The starting design is a 78-residue helical minibinder set against a DUF2922 domain-containing protein from Pediococcus. Nothing here has been assayed: the structures and all effects on binding are a model's predictions.

Target sequence: MKQLDLEFLSGAGKVQHIKLKYVNENLVEETVRNAMTDLSGLKLFEKDDIEMYAKPIAARYVETIHQSIFEDKAEKVTEV

Starting binder: SNLSSMNAFEIFVFLRKLLKKAAKKIKKKKAEGKATPADEEKEKKLKKNAKKFIKIVEELEEGVEEEVEEIMKELKKI

Predicted starting complex, target first:
């Protein structure tokens, strides 16, 4: 399961993230850069006159891998 | 309000709340005869930018049709 992590610099110089869970796979760099630049230009997410997503700085696919150590079966007690 | 890290669901909830507030504010001002051209231009710009946001997210993410429909309903109130 891949997520797209969009990393921005806020107007105050803080790192901010937008995380998209059900992403189009195989997005090309140009598409992602243009989307992030457009998001920054919208200025929909200001707090105290600070834009939260002012400057795109990175985008990455993130994949979570689960490694089981043990898994017990569901608790059903069966008698004869 | 925590905007440091938001998933797509949280972003749509935030936008929907923003649009609901805008719709209530302009409706109240119009009912009281206090709406100005500046108020109407501000709401028009918000509506335009919200539509653009939707297009951007739809390019990146699948399965947001219900969330987009909810935002479009709120936009009609403005």
């Amino acid at each position: 399961m891949k997520q797209l992590d969009l990393e921005f610099l806020s107007g105050a110089g803080k790192v901010q993230h937008i995380k998209l869970k059900y992403v189009n796979e195989n997005l090309v760099e140009e598409t992602v850069r243009n989307a992030m630049t457009d998001l920054s230009g919208l200025k929909l997410f200001e707090k105290d006159d600070i834009e939260m997503y002012a400057k795109p700085i990175a985008a990455r696919y993130v994949e979570t891998i689960h490694q089981s150590i043990f898994e017990d079966k569901a608790e059903k007690v069966t008698e004869v | 309000s925590n905007l440091s890290s938001m998933n797509a669901f949280e972003i749509f909830v935030f936008l929907r709340k923003l649009l609901k507030k805008a719709a209530k504010k302009i409706k109240k001002k119009k009912a009281e005869g206090k709406a100005t051209p500046a108020d109407e231009e501000k709401e028009k710009k918000l509506k335009k930018n919200a539509k653009k946001f939707i297009k951007i997210v739809e390019e990146l993410e699948e399965g947001v049709e219900e969330e987009v429909e909810e935002i479009m309903k709120e936009l009609k109130k403005i």

The binder's Ser4, Met6 and Ala8 form backbone hydrogen bonds along a target strand, at Gln16, His17 and Lys19. Its first helix rests on target Ile18 and Phe45, and its second follows the target helix bearing Ala35, Leu39 and Leu42. The loop after that meets target Tyr22 and Asn24. Each design mutates the best binder so far, called the template.

The first design combines Ser1Tyr and Ala8Met. Ser1 has no lasting contact, while Ala8 shares a backbone hydrogen bond with target Lys19. The prediction is essentially unchanged, and the template stays. Met8 keeps that bond and reaches target Leu20, but the extra nonpolar contact seems to add little. Tyr1 finds no partner.

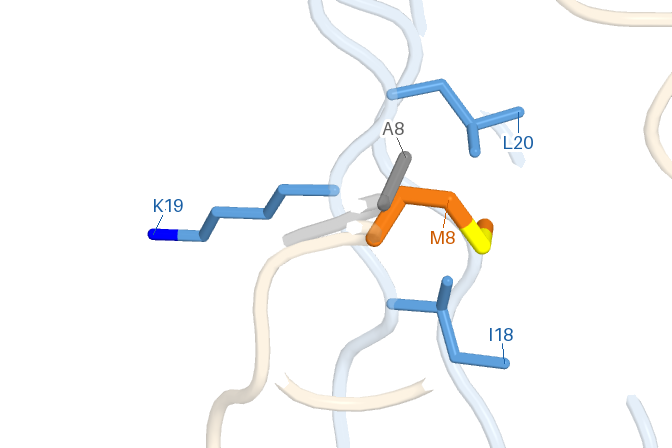
Ala8Met, with the old side chain in gray, the new one in orange, and target Ile18, Lys19 and Leu20 in blue. Throughout, dashed lines are the polar contacts of just the one model drawn; the text goes by what most predictions agree on, which may be fewer bonds.

Leu3Tyr and Phe14Val replace a leucine that touches target Met52 and bonds through its backbone to target Tyr53, and a ring lying on target Phe45. The design comes out level and is set aside. Tyr3 only grazes the target, while Val14 still reaches Phe45, suggesting that this contact does not require a ring.

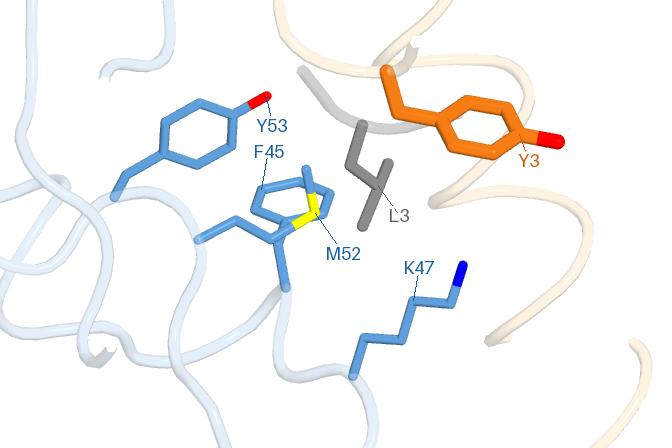
Leu3Tyr beside target Phe45, Lys47, Met52 and Tyr53.

Next come Leu60Val and Glu61Leu. Leu60, ending the second helix, sits among target Leu20, Leu27 and Ala35 and bonds to the backbone of target Asn24; Glu61 lies against target Leu20 and Tyr22. The modelled interaction gets weaker, and both mutations are dropped. The binder cannot be placed reliably, so there are no new contacts to interpret.

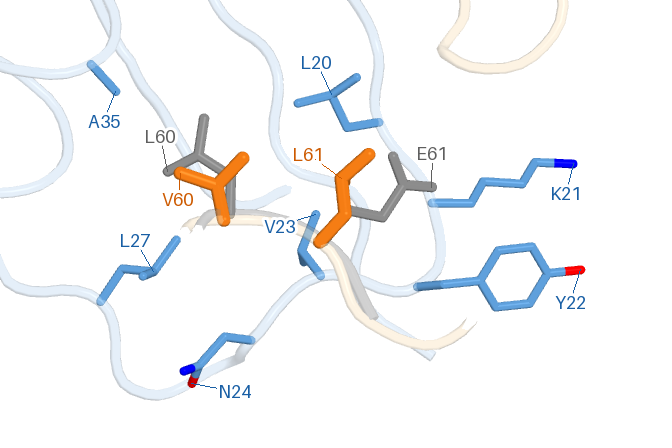
Leu60Val and Glu61Leu with target residues including Leu20, Tyr22, Leu27 and Ala35.

Leu3Met alone changes the loop residue resting on target Met52. The modelled interface holds steady, leaving the template as it is. Met3 keeps no stable contact, so the leucine's contacts probably contribute little.

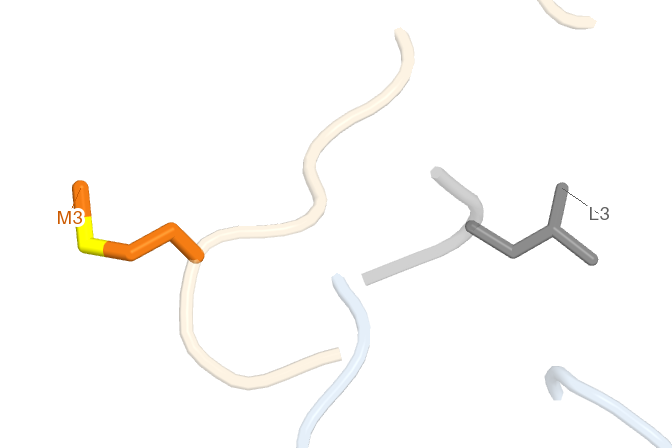
Leu3Met, with the old binder overlaid on the new pose and no target residue near enough to draw.

Ser5Asn, Ile11Leu and Phe14Tyr arrive together. Ser5 skims target His17 and Lys19, Ile11 touches target Ile18 and Phe45, and Phe14 also meets that phenylalanine. The modelled interface improves greatly, and this design becomes the template. Leu11 additionally reaches target Tyr53, Tyr14 hydrogen-bonds to the backbone of target Glu46, and binder Leu15 settles against target Leu44 and Phe45. Asn5 remains peripheral. Fuller nonpolar packing with a polar bond at its edge could explain the gain, though no single mutation can be credited.

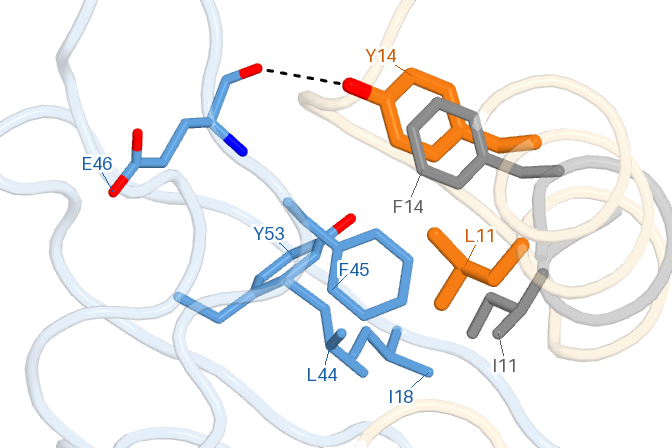
Ile11Leu and Phe14Tyr among target Ile18, Leu44, Phe45, Glu46 and Tyr53.

Val57Tyr and Glu62Lys alter a second-helix valine that just brushes target Leu20 and a loop glutamate that touches target Asn24 and pairs backbones with target Tyr22. This design falls far behind in the prediction and is discarded. Lys62 preserves the glutamate's contacts. Tyr57 presses on target Leu20, while binder Leu15 loses target Leu44 and Phe45, so the bulky ring may be shifting the whole binder.

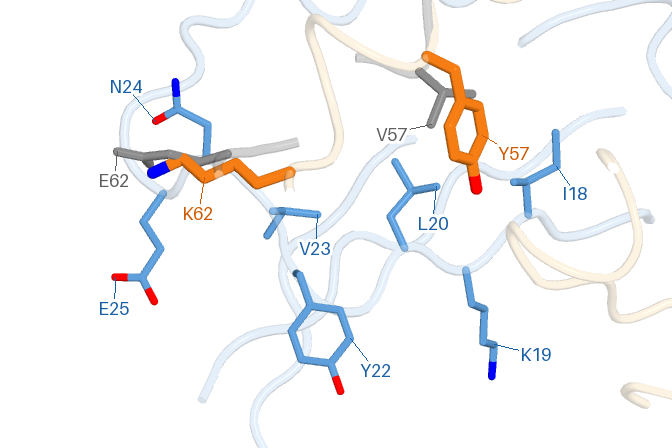
Glu62Lys and Val57Tyr near target Ile18, Leu20, Tyr22 and Asn24.

Ala8Ser adds a hydroxyl early in the first helix, where the alanine now only skirts target Lys19 and Leu20. The modelled interaction gets stronger, and Ser8 joins the template. Its own contacts are just as faint and do not explain the result. Elsewhere, binder Phe53 gains target Leu42, binder Glu59 gains target Thr31, and binder Glu61 bonds to the backbone of target Lys21. Other contacts lapse, so the effect may be a subtle reseating.

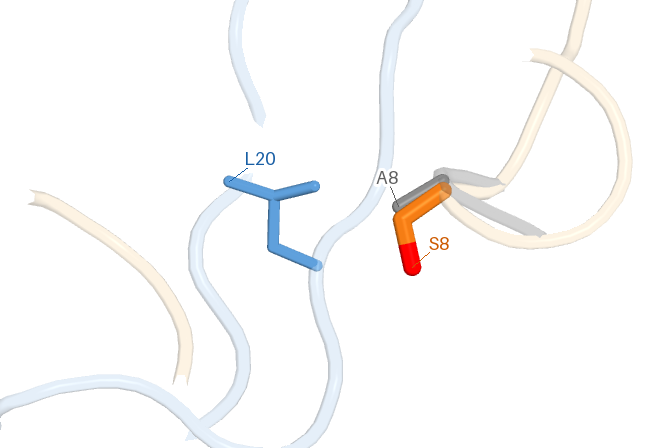
Ala8Ser next to target Leu20.

Ser1Tyr returns, paired with Glu61Phe. Ser1 is still free, whereas Glu61 lies on target Leu20 and Tyr22 and bonds to the Lys21 backbone there. The modelled interface deteriorates sharply, and neither mutation is kept. Phe61 touches target Leu20, Lys21 and Val23 but cannot make the side-chain hydrogen bond, and binder Ser4 loses its bonds to the target strand. Tyr1 again touches nothing, which makes the phenylalanine the likelier cause.

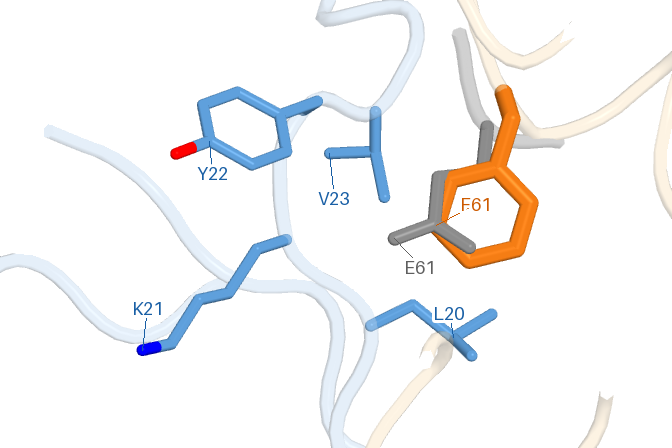
Glu61Phe against target Leu20, Lys21, Tyr22 and Val23.

Another design carries Ser4Pro, Lys52Leu and Leu60Ile. Ser4 bonds through its backbone to target Gln16 and His17, Lys52 leans on target Leu42, and Leu60 sits between target Leu20, Leu27 and Ala35. The predicted interaction is much weaker, so the template stands. Pro4 loses the Gln16 bond, consistent with proline's missing amide hydrogen, while Leu52 and Ile60 keep the same partners. Either the proline or an awkward fit of the beta-branched isoleucine could be responsible.

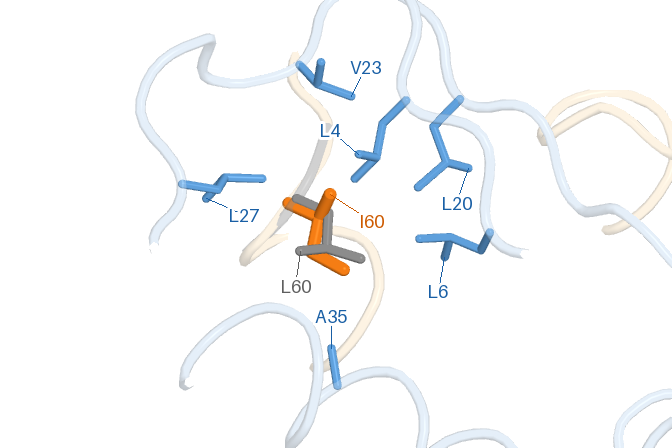
Leu60Ile surrounded by target Leu4, Leu6, Leu20, Val23, Leu27 and Ala35.

Met72Glu puts a charge in the third helix, at a position with no regular target partner. The prediction hardly moves, and the methionine is retained. Glu72 also stays off the interface, which probably accounts for the tie.

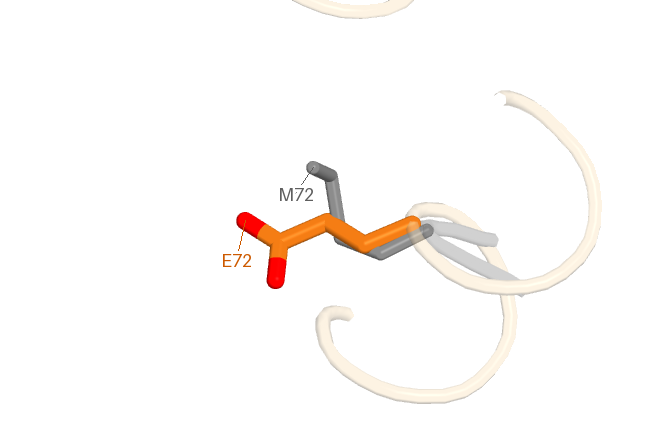
Met72Glu, with no target residue within drawing distance.

Glu61Ser and Glu62Pro change the two loop residues that bond to the backbones of target Lys21 and Tyr22, respectively. The design draws level with the template and is not adopted. Ser61 bonds to both of those backbones, Pro62 rests on target Val23 and Asn24, and binder Gly63 takes over the backbone pairing with target Tyr22. The loop appears able to rebuild its hydrogen bonds from different parts.

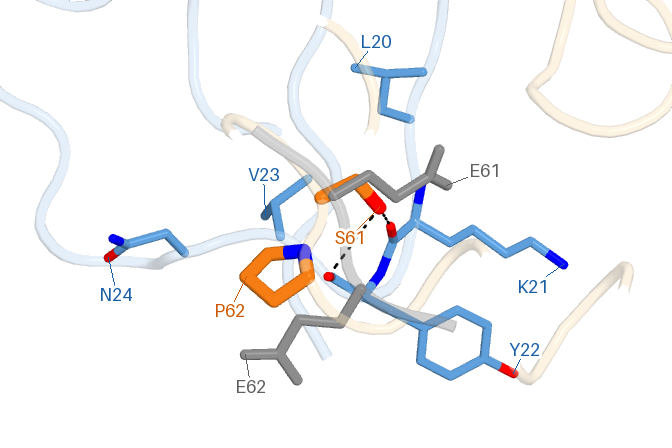
Glu61Ser and Glu62Pro along the target stretch from Leu20 to Asn24.

Glu67Gln removes a charge from a third-helix residue that makes no persistent contact. Predicted binding stays about the same, as does the template. Gln67 is equally unengaged, so this charge seems unimportant to the interface.

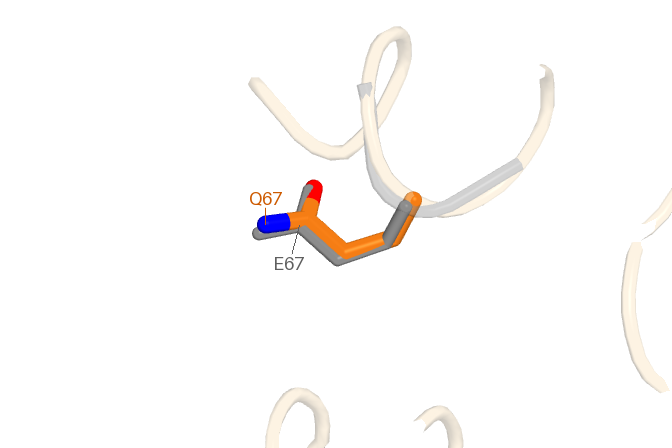
Glu67Gln, with no target residue close enough to show.

Tyr14Arg and Val57Ile follow. Tyr14 lies on target Phe45 and bonds to the backbone of target Glu46, while Val57 now has no settled contact. The design comes out ahead in the prediction, and both mutations enter the template. Arg14 makes the same contacts as the tyrosine and Ile57 adds none, so the contacts leave the gain unexplained. Arginine's flexible stem and hydrogen-bond donors may suit this loop better, or isoleucine may firm up the binder itself.

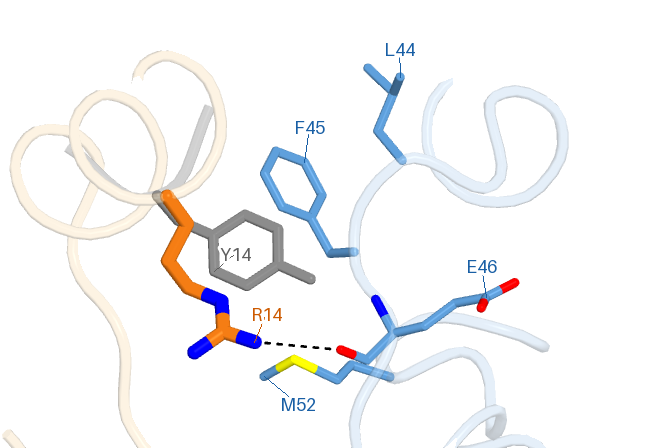
Tyr14Arg beside target Leu44, Phe45, Glu46 and Met52.

In Lys52Arg with Glu62Lys, the original lysine spans target Asp38 and Leu42, and the glutamate pairs backbones with target Tyr22. The modelled interaction is about as strong as before, and neither is carried forward. Arg52 keeps only the Leu42 contact. Lys62 retains the backbone bond, which needs no particular charge. Its apparent harmlessness here points further to Tyr57 in the earlier design that contained both.

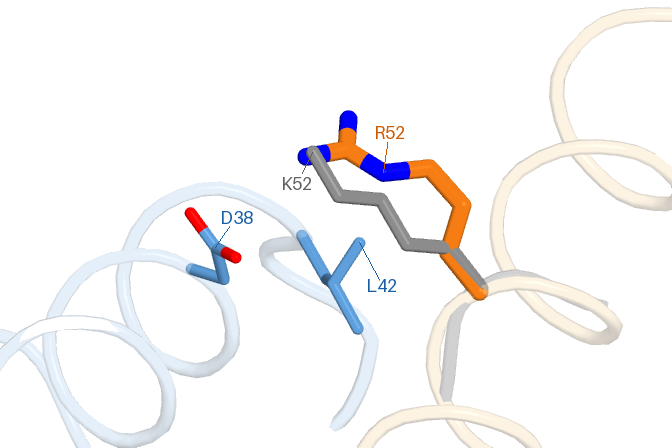
Lys52Arg facing target Asp38 and Leu42.

Leu3Phe, Ser4Ala and Glu61Lys involve both contacting loops. Leu3 touches target Lys47 and Met52, Ser4 pairs backbones with target His17, and Glu61 holds target Leu20, Lys21 and Tyr22. The prediction is a near tie, and the template is unchanged. Phe3 disengages, Ala4 keeps the backbone bond, and Lys61 touches target Leu20 and Val23 while still bonding to the Lys21 backbone. That bond may matter more than the sign of the charge.

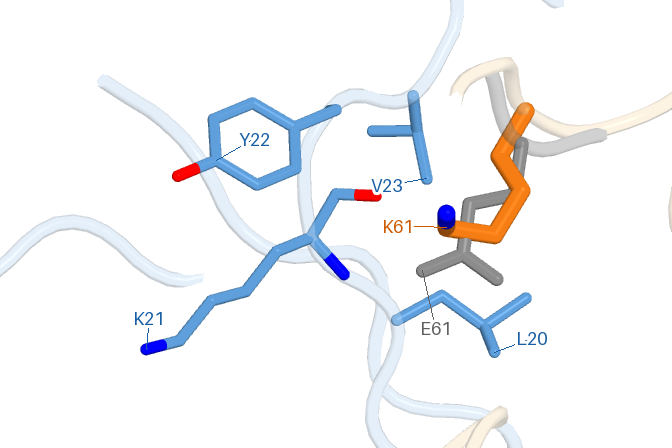
Glu61Lys with target Leu20, Lys21, Tyr22 and Val23.

Leu60Trp enlarges the side chain seated among target Leu20, Leu27 and Ala35. The modelled interface deteriorates badly, and the leucine stays. Trp60 reaches target Leu4, Leu6 and Val32 but leaves Leu20. Meanwhile binder Ile56 loses target Ala35 and Asp38, and binder Glu59 loses target Thr31. The large indole probably levers the second helix away, gaining contacts at its neighbours' expense.

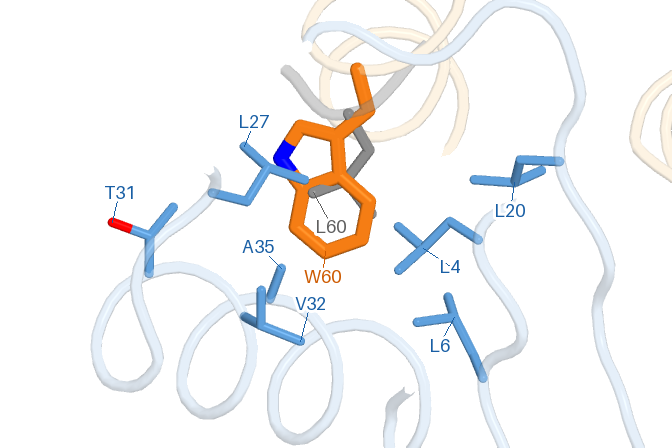
Leu60Trp amid target Leu4, Leu6, Leu20, Leu27, Thr31, Val32 and Ala35.

The best design overall carries Ser5Asn, Ala8Ser, Ile11Leu, Phe14Arg and Val57Ile. It comes out far ahead of the start in the prediction, with a confidently modelled interface.

Final binder: SNLSNMNSFELFVRLRKLLKKAAKKIKKKKAEGKATPADEEKEKKLKKNAKKFIKIIEELEEGVEEEVEEIMKELKKI

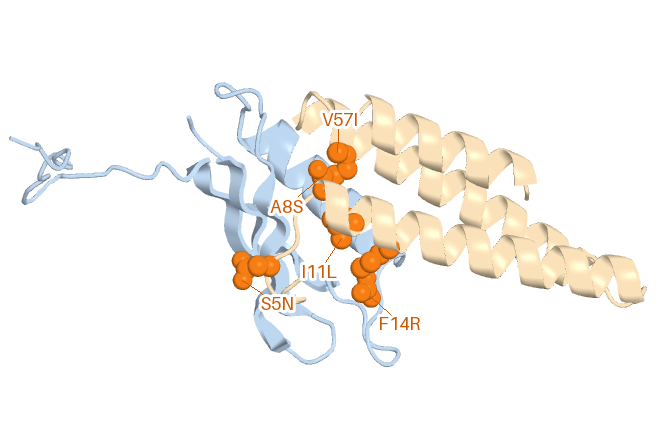
The whole final complex, with the target in pale blue, the binder in pale orange, and side chains that differ from the start as orange spheres.

The predictions favor a binder that covers two nonpolar patches on this target. Binder Leu11, Leu15 and Phe53 gather around target Phe45 and its neighbours, while binder Ile56 and Leu60 cover the area around target Leu20, Leu27, Ala35 and Leu39. Backbone hydrogen bonds secure the edges, from binder positions 4 and 6 to target His17 and Lys19, and from position 62 to target Tyr22.

On the binder, the favored designs have serine at position 8 and, at 14, a side chain that both lies on target Phe45 and bonds to the backbone of target Glu46, as tyrosine and arginine do. Position 61 fares best with a polar residue that bonds to the target backbone, whether glutamate, serine or lysine. Leucine is the safest choice at 60: tryptophan alone is predicted to be very costly, and valine and isoleucine appear only in combinations that fall behind. Tyrosine at 57, proline at 4 and nonpolar residues at 61 also look best avoided, though none was tested alone. Changes at positions 1, 3, 67 and 72 offer little predicted gain.